# Substitutions in a Minibinder against Dihydrofolate Reductase

The target was dihydrofolate reductase from Rhodospirillaceae bacterium. Structures and outcomes alike were computed: every change in binding given here is a prediction, and none was measured.

Target sequence: MTKMIQGLNLIIVVAIADNGVIGAKGGLPWKISSDLKRVKELTTGKVLLMGRRTYDSIGFPLPNRKTIVLTSDLKFSVPGVSVYRTFSEALVSACYEAIEMGTNQVIAFGGRSIYANAIPLAQTIYKTEVHCSPIGETYFPEYDDAEWTETERQFFPANDKDESAFSFVQLDRKTER

Starting binder, the first reference: MTLKEVVKKLIKKHLKERYDYIKNNKSIDFSFGYGHEDYSDEEIKKFVKREIKKAKKLWKFLQ

Folding the sequences together gives this model.
Amino acid sequence: MTKMIQGLNLIIVVAIADNGVIGAKGGLPWKISSDLKRVKELTTGKVLLMGRRTYDSIGFPLPNRKTIVLTSDLKFSVPGVSVYRTFSEALVSACYEAIEMGTNQVIAFGGRSIYANAIPLAQTIYKTEVHCSPIGETYFPEYDDAEWTETERQFFPANDKDESAFSFVQLDRKTER
Amino acid sequence: MTLKEVVKKLIKKHLKERYDYIKNNKSIDFSFGYGHEDYSDEEIKKFVKREIKKAKKLWKFLQ
């Protein structure tokens, strides 16, 4: 049972290259299978809030998760996906859905605009640091490192299924802001 | 502001806009992505009434 006041958390889930890149045309500029598995573990049973380009790169609503897409395209419609034009309306809907699902977590799942809106409100960032410097067009927004504490870090070398070395990192917002 | 405080403010705005649409025949900006040309007025009113119910339930949860 989630606690009433702590019953809603906004969580950022993101993979970021060492040079700050989070995406390029055609999707991610890396293939890290271990990150896809971790993302599935972090997001199953939760509400995903994402932009249209992020949705298009996935191509379908991920199973066992409630997908909410932010887009100004009035013709966008996918069964089972809720669509909003503003972050504010999407956030209200996401919070309602999280409560109805019995979860306390809304996941900001990308891209840059979703992350920028989420950063001031989020309690946790689950960050995958991908140790490469690819060419890309989309970068993670700037945020004040002093507001965040690194509470977990685990390094993994590159392997047959993961093109680069990477680190799973957890950042938690400091309580005395 | 905390997430809870922000969401409570957004719920108040959300409810006012939808109530004005239902009760006062005022226009509403469909920021939730539904286009008027794809739905009848009756369908839109049903959807707006559902959104009001959801927002009230969320409000009670946050108290």

## Round 1: Phe30Lys/Phe61Tyr

Phe30, in the binder's loop, made a backbone hydrogen bond to the target's Arg85. Phe61, in helix 2, packed against the target's Gly7 and Ile99. Both were replaced.

The pair was a better predicted binder and became the new reference. Lys30 made only slight contact with the target's Leu74, while Tyr61 kept Ile99 but not Gly7. The listed contacts shrank, so they do not explain the gain.

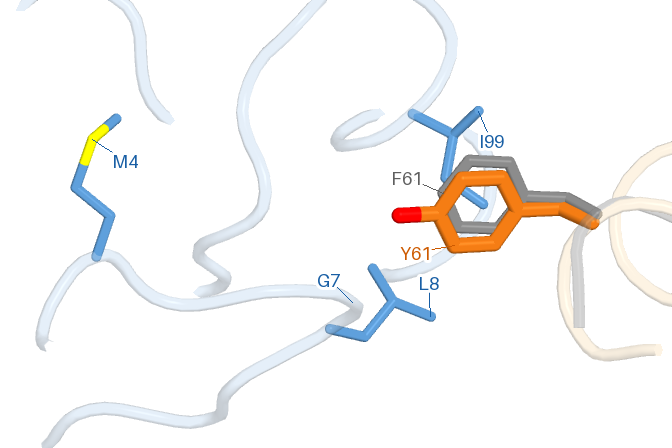
Close-up of Phe61Tyr with the target's Met4, Gly7, Leu8 and Ile99; the old side chain is gray, the new one orange and the target blue. Throughout, dashed lines are the polar contacts of just the one model drawn; the text follows the consensus of the predictions, so the two can differ.

## Round 2: Ser31Thr/Glu37Gly/Lys54Gln

Ser31 and Glu37 were loop residues: the first grazed the target's Arg85, the second lay against its Lys75. In helix 2, Lys54 packed on Tyr96 and formed a salt bridge with Glu97.

The triple substitution ranked higher than the reference and was carried forward. Thr31 now packed on Arg85, Gln54 kept Tyr96 without the salt bridge, and Gly37 had no lasting contact. The binder's His14 also gained a hydrogen bond to the target's Glu89. Threonine's extra methyl group probably helped fill the space beside Arg85, though the three changes were not separated.

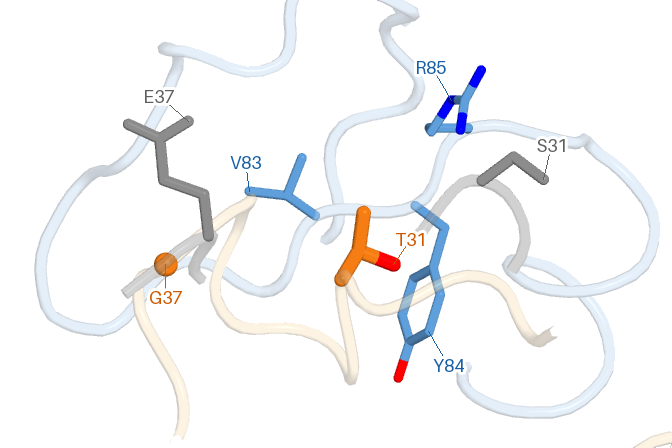
Close-up of Ser31Thr and Glu37Gly, the old binder laid onto the new pose, with the target's Val83, Tyr84 and Arg85.

## Round 3: Gly35Gln/Leu58Gly

Gly35, in the loop, lightly touched the target's Phe76 and Val83. Leu58, in helix 2, packed on Cys95, Tyr96 and Ile99.

This pair was predicted to destabilize the complex severely, and the reference stood. The variant's placement was too uncertain for its contacts to be read. A likely factor is that glycine has no side chain to fill the nonpolar site Leu58 had occupied.

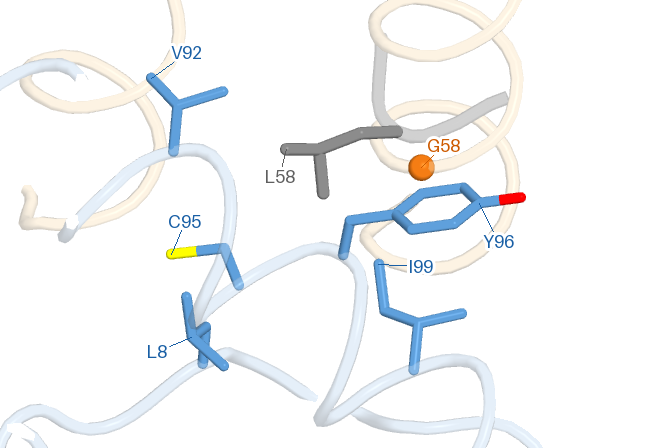
Close-up of Leu58Gly with the target's Leu8, Val92, Cys95, Tyr96 and Ile99.

## Round 4: Tyr34Ala/Ala55Lys

The backbone of loop residue Tyr34 hydrogen-bonded to the target's Ser77. Ala55, in helix 2, had no lasting target contact.

The double variant was computed to be roughly neutral, so the reference was kept. Ala34 made a backbone-to-backbone hydrogen bond with Val83, and Lys55 formed a salt bridge with Glu89. Elsewhere, however, Leu58 lost Ile99, and the binder's Glu51 came near the like-charged Glu89. These gains and losses may have offset one another.

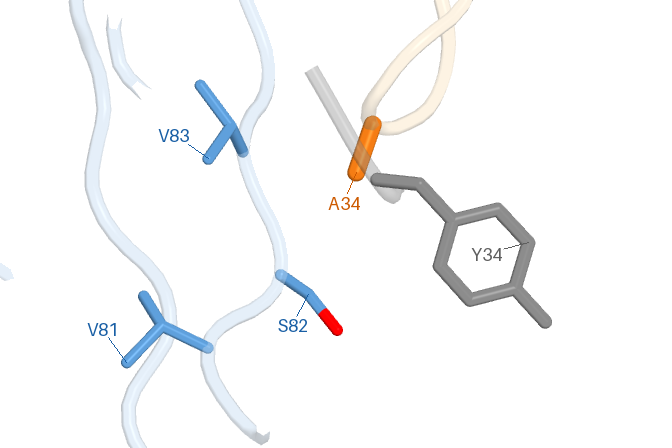
Close-up of Tyr34Ala with the target's Val81, Ser82 and Val83.

## Round 5: Ile22Leu/His36Arg

Ile22, in helix 1, had no steady contact with the target, whereas loop residue His36 packed on Leu74.

The pair was predicted to stabilize the complex and was adopted as the reference. Leu22 still lacked a steady target contact, and Arg36 touched Leu74 only lightly. The one listed gain was at Lys30, which now packed on Glu89; their opposite charges suit this pairing, but the contacts leave much of the improvement unexplained.

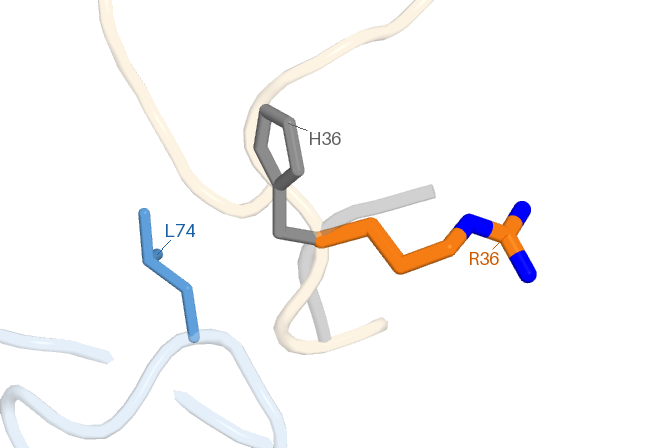
Close-up of His36Arg with the target's Leu74.

## Round 6: Leu3Phe/Tyr34Met/Gly35Phe

Leu3, in helix 1, packed on the target's Leu8, Asn9, Leu10, Leu91 and Leu121. The loop residues Tyr34 and Gly35 made only light contacts around Phe76 and Val83.

The triple variant was a poorer predicted binder and was set aside. Phe3 kept Leu3's partners and added Cys95, but Met34 only grazed Val83 and Phe35 found no steady contact. Val7 lost Leu91, Leu10 lost Val92, and Asp29 lost its salt bridge with Arg85. The added bulk may have disturbed these neighbors.

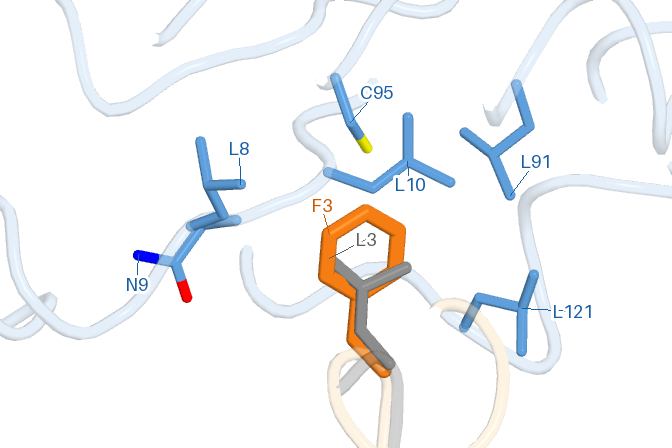
Close-up of Leu3Phe with the target's Leu8, Asn9, Leu10, Leu91, Cys95 and Leu121.

## Round 7: Phe32Leu/Gly35Asn

Both sites were in the loop. Phe32 brushed the target's Tyr84, and Gly35 lightly touched Asp73, Leu74, Phe76 and Val83.

The variant ranked lower than the reference, which was retained. Leu32 had no steady contact and Asn35 only grazed Leu74. The salt bridges Asp29–Arg85 and Lys30–Glu89 also disappeared, and losing these charge pairs probably contributed.

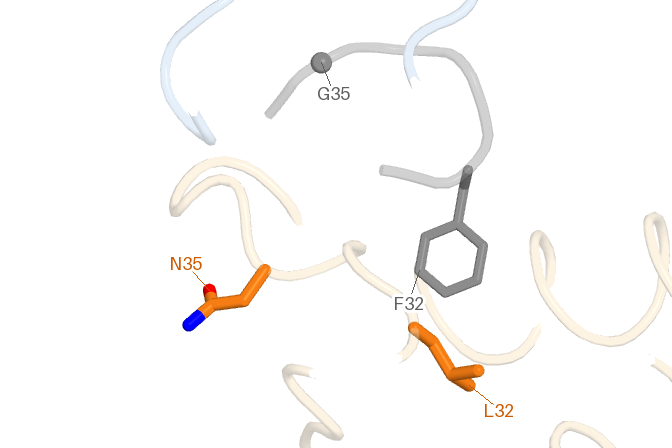
Close-up of Gly35Asn and Phe32Leu, the old binder laid onto the new pose.

## Round 8: Leu3Glu/Lys30Trp

Leu3 packed on its five-residue, largely nonpolar patch, and Lys30 both packed on and formed a salt bridge with the target's Glu89.

Together the substitutions were computed to be highly unfavorable, leaving the reference unchanged. No reliable placement emerged, so new contacts cannot be assigned. Glutamate's charge is a poor match for the nonpolar surroundings of Leu3, a plausible part of the loss.

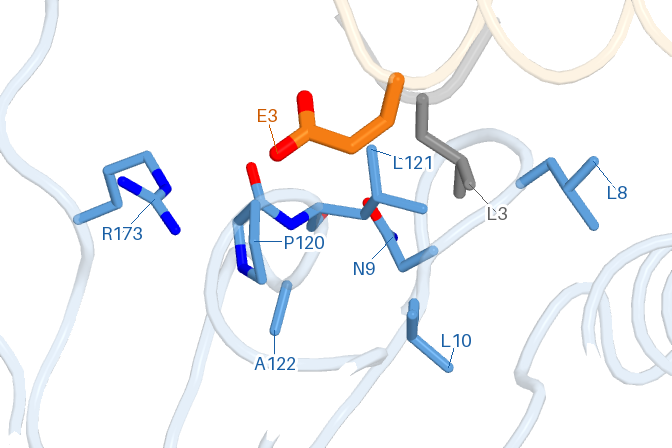
Close-up of Leu3Glu, the variant laid onto the earlier design's pose, with the target's Leu8, Asn9, Leu10, Pro120, Leu121, Ala122 and Arg173.

## Round 9: Leu3Phe/Thr31Ser/Gly35Pro

Leu3 again gave way to phenylalanine. Thr31's side chain hydrogen-bonded to the backbone of the target's Val83 and packed on Tyr84 and Arg85; Gly35 made its light loop contacts.

The combination was expected to be a weaker binder and was not carried forward. Phe3 again added Cys95, and Pro35 packed on Leu74, but Ser31 had no steady contact. The whole pose shifted, and Lys30 lost Glu89. Serine's smaller side chain may have held the Arg85 region less well.

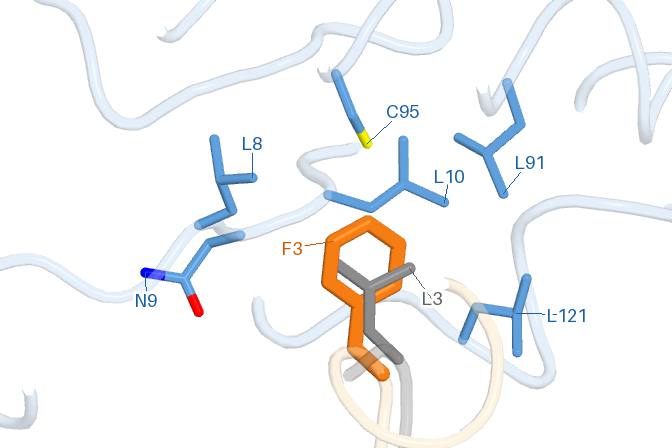
Close-up of Leu3Phe with the target's Leu8, Asn9, Leu10, Leu91, Cys95 and Leu121.

## Round 10: Arg18Asn/Glu51Val/Gln54Trp

Arg18, in helix 1, formed a salt bridge with the target's Glu89. In helix 2, Glu51 grazed Tyr84 and Gln54 packed on Tyr96.

This variant ranked far lower, and the reference remained in place. Its modelled position was not dependable enough to compare contacts. Asparagine is uncharged and could not replace Arg18's salt bridge, which may account for part of the drop.

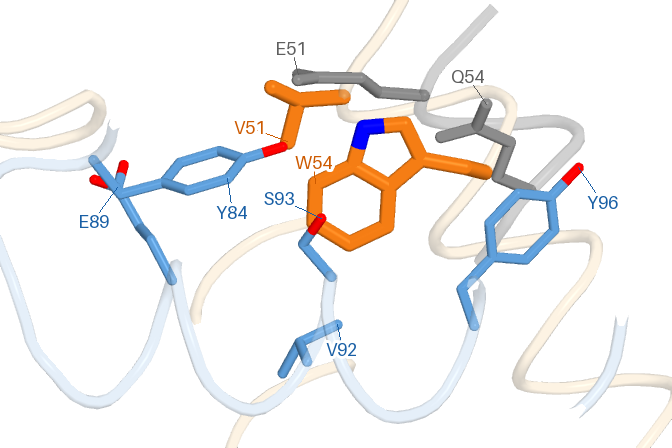
Close-up of Gln54Trp and Glu51Val with the target's Tyr84, Glu89, Val92, Ser93 and Tyr96.

## Round 11: Thr31Ser/Gly35Phe

Thr31 held Val83's backbone, Tyr84 and Arg85, while Gly35 made light contacts nearby.

The pair was predicted to destabilize the complex, and the reference was kept. Ser31 retained only Arg85, and Phe35 made no steady contact. Both the Asp29–Arg85 and Lys30–Glu89 salt bridges were lost. Serine's smaller size fits the reduced packing, but either substitution could have caused the wider losses.

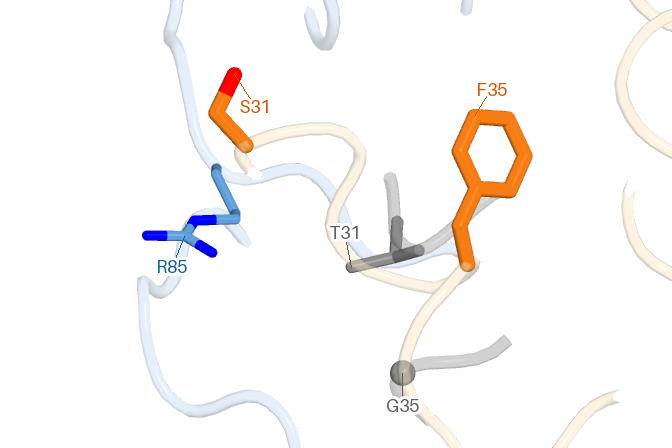
Close-up of Thr31Ser and Gly35Phe, the old binder laid onto the new pose, with the target's Arg85.

## Round 12: Asp38Ser/Gln54Lys

Loop residue Asp38 had no steady target contact; Gln54 packed on Tyr96.

The result was a poorer predicted binder, so neither change was kept. Ser38 packed on Leu74, and Lys54 held Tyr96 while forming a salt bridge with Glu97. Yet Asp29 and Lys30 lost their salt bridges with Arg85 and Glu89. The new charge pair apparently did not compensate for those losses.

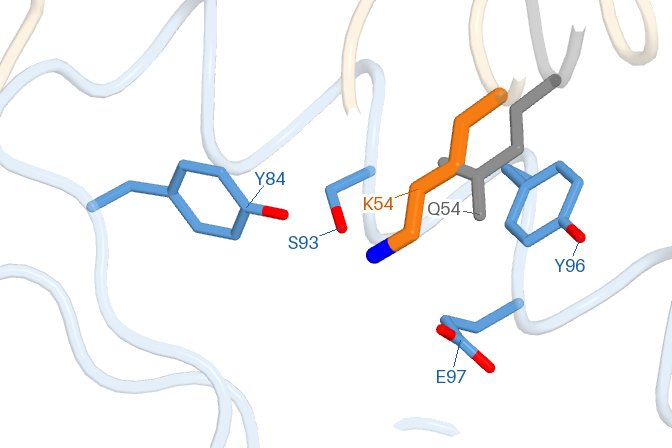
Close-up of Gln54Lys with the target's Tyr84, Ser93, Tyr96 and Glu97.

## Round 13: Val6Ile/Asp29Asn/Glu51Asp

Val6, in helix 1, packed on Leu121. Asp29, in the loop, bound Arg85 through both a salt bridge and a backbone hydrogen bond. Glu51 grazed Tyr84.

The triple substitution was computed to be strongly unfavorable and was dropped. Ile6 kept Leu121, but Asn29 and Asp51 had no steady contacts, and Lys30 lost Glu89. Asparagine's lack of charge explains the missing salt bridge at position 29 and probably part of the decline.

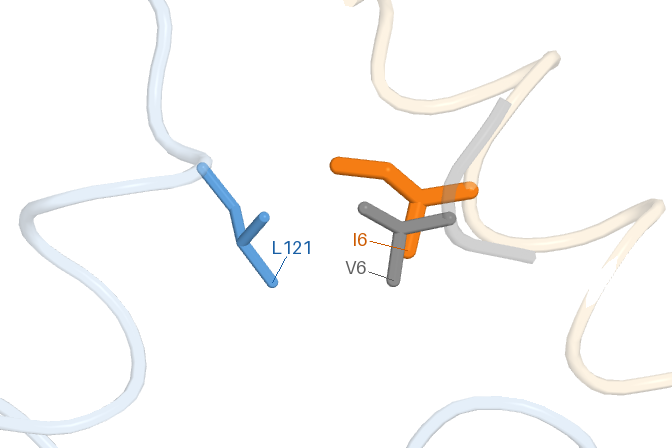
Close-up of Val6Ile with the target's Leu121.

## Round 14: Leu3Ile/Leu10Asn/Arg18His

All three sites were in helix 1: Leu3 on its nonpolar patch, Leu10 against Ser88 and Val92, and Arg18 paired with Glu89.

The variant was expected to be a much weaker binder, and the reference stood. Ile3 kept only Leu8 and Leu10, Asn10 kept Ser88 but lost Val92, and His18 barely reached Glu89. Polar asparagine is a poor partner for Val92, one likely contributor among three.

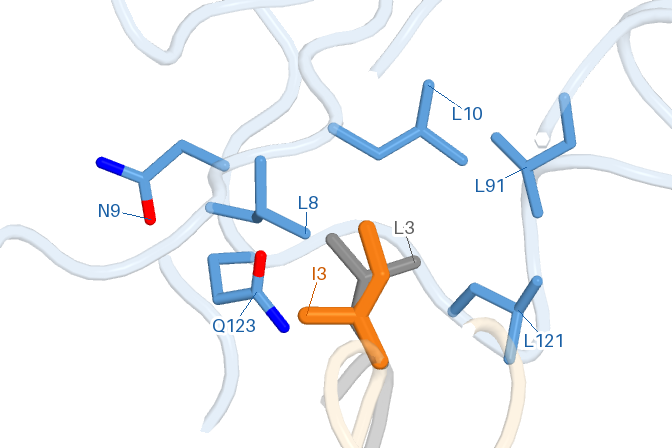
Close-up of Leu3Ile with the target's Leu8, Asn9, Leu10, Leu91, Leu121 and Gln123.

## Round 15: Asp29Glu/Lys30Trp

These adjacent loop residues held Arg85 and Glu89, respectively, through salt bridges.

The pair ranked lower and was not adopted. Glu29 preserved the salt bridge but not the backbone hydrogen bond. Trp30 packed on Leu74 and Arg85 instead of Glu89, and Thr31 lost its hydrogen bond to Val83. Uncharged tryptophan could not replace lysine's charge pairing, which may have mattered.

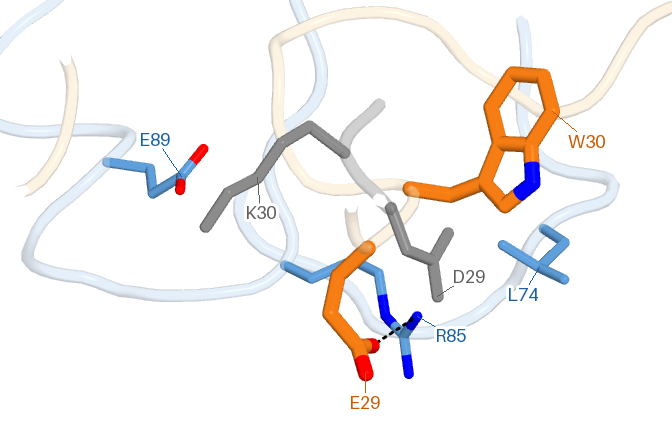
Close-up of Lys30Trp and Asp29Glu with the target's Leu74, Arg85 and Glu89.

## Round 16: Gln54Met/Lys57Arg

In helix 2, Gln54 packed on Tyr96, and Lys57 packed on Tyr96 and Glu100 while forming a salt bridge with the latter.

The variant was a poorer predicted binder, leaving the reference in place. Met54 added Ser93, and Arg57 preserved the salt bridge. The losses lay elsewhere, at Asp29–Arg85 and Lys30–Glu89; the local contacts do not show why.

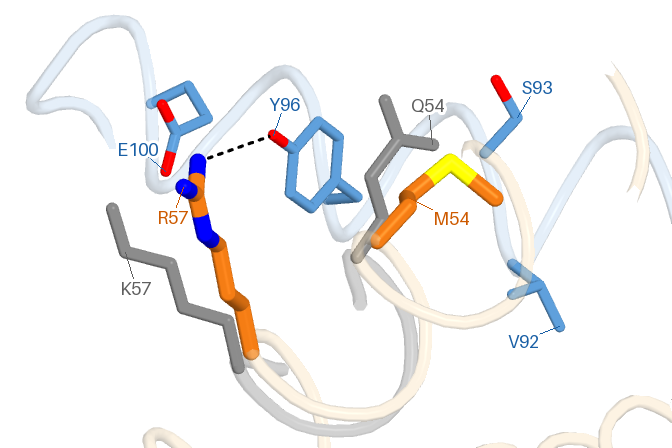
Close-up of Lys57Arg and Gln54Met with the target's Val92, Ser93, Tyr96 and Glu100.

## Round 17: Tyr34Leu/Gln54Arg

Tyr34 lightly touched Phe76, Ser77 and Val83 from the loop, and Gln54 packed on Tyr96.

The pair was predicted to destabilize the complex greatly and was rejected. Leu34 kept only a light touch on Val83. Arg54 held Tyr96 and gained a salt bridge with Glu97, but Lys30 lost Glu89 and Thr31 lost its hydrogen bond to Val83. Those lost polar contacts may have outweighed the new one.

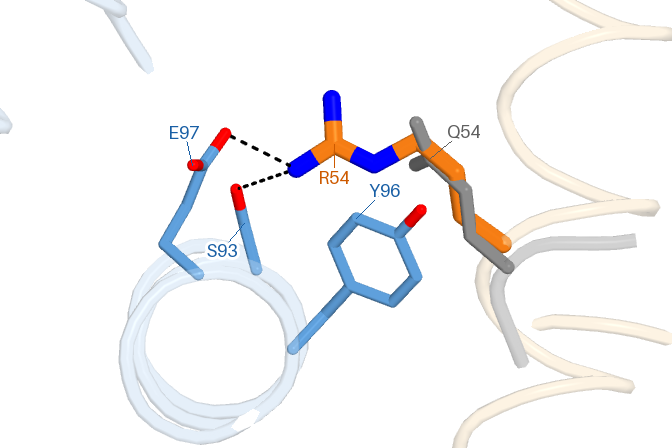
Close-up of Gln54Arg with the target's Ser93, Tyr96 and Glu97.

## Round 18: Leu3Asn/Thr31Phe

Leu3 packed on its nonpolar patch, and Thr31 combined packing on Tyr84 and Arg85 with a hydrogen bond to Val83's backbone.

The substitutions were computed to be highly unfavorable, and the reference was unchanged. Asn3 replaced the packing with a hydrogen bond to Leu121's backbone. Phe31 spread across Thr71, Ser72, Leu74, Val83, Tyr84 and Arg85, but Lys30 lost Glu89. Polar asparagine suits the Leu3 site poorly, a probable contributor.

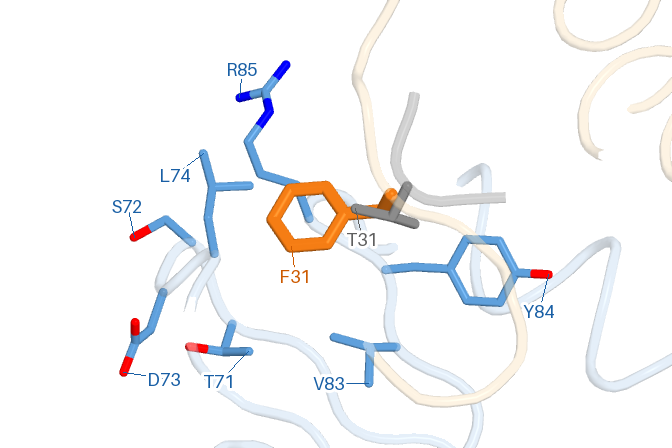
Close-up of Thr31Phe with the target's Thr71, Ser72, Asp73, Leu74, Val83, Tyr84 and Arg85.

## Final design

The best design was the reference set in round 5, carrying Phe30Lys, Phe61Tyr, Ser31Thr, Glu37Gly, Lys54Gln, Ile22Leu and His36Arg. It ranked far higher than the starting binder, with a confidently predicted interface.

Final binder: MTLKEVVKKLIKKHLKERYDYLKNNKSIDKTFGYGRGDYSDEEIKKFVKREIKQAKKLWKYLQ

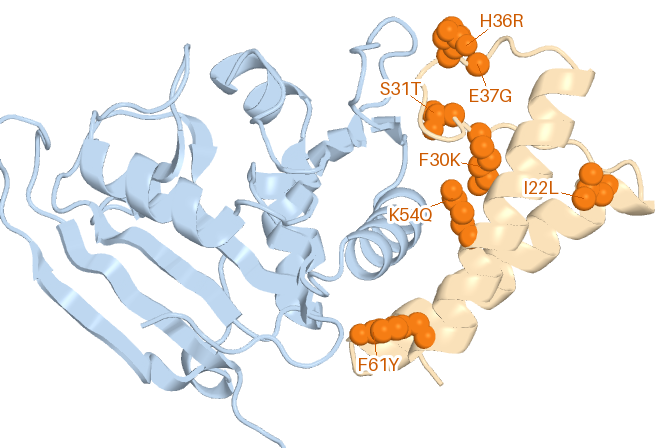
The whole final complex, with the target pale blue, the binder pale orange and the side chains that differ from the start shown as orange spheres.

## What this target favors

The predictions favor a nonpolar helical face: Leu3 over the target's Leu8, Leu10, Leu91 and Leu121, Leu10 against Val92, and Leu58 against Cys95, Tyr96 and Ile99. Polar or charged replacements at 3 and 10, and glycine at 58, appeared only in much poorer variants. Phenylalanine at 3 gained a contact without a better ranking.

Around this face, the predictions favor charge pairing: Arg18 and Lys30 with Glu89, Asp29 with Arg85, and Lys57 with Glu100. Neutral substitutes at 18, 29 and 30 are best avoided. At 31, threonine is favored over serine or phenylalanine. At 54, glutamine is favored; lysine and arginine gained a salt bridge with Glu97, yet their variants ranked lower. Gly35 is best left alone, since every variant replacing it ranked lower.

Most of these substitutions were tested in combination, so the lessons for single positions remain tentative. New contacts alone were a poor guide: several variants gained one locally while losing the pairings of Asp29 or Lys30.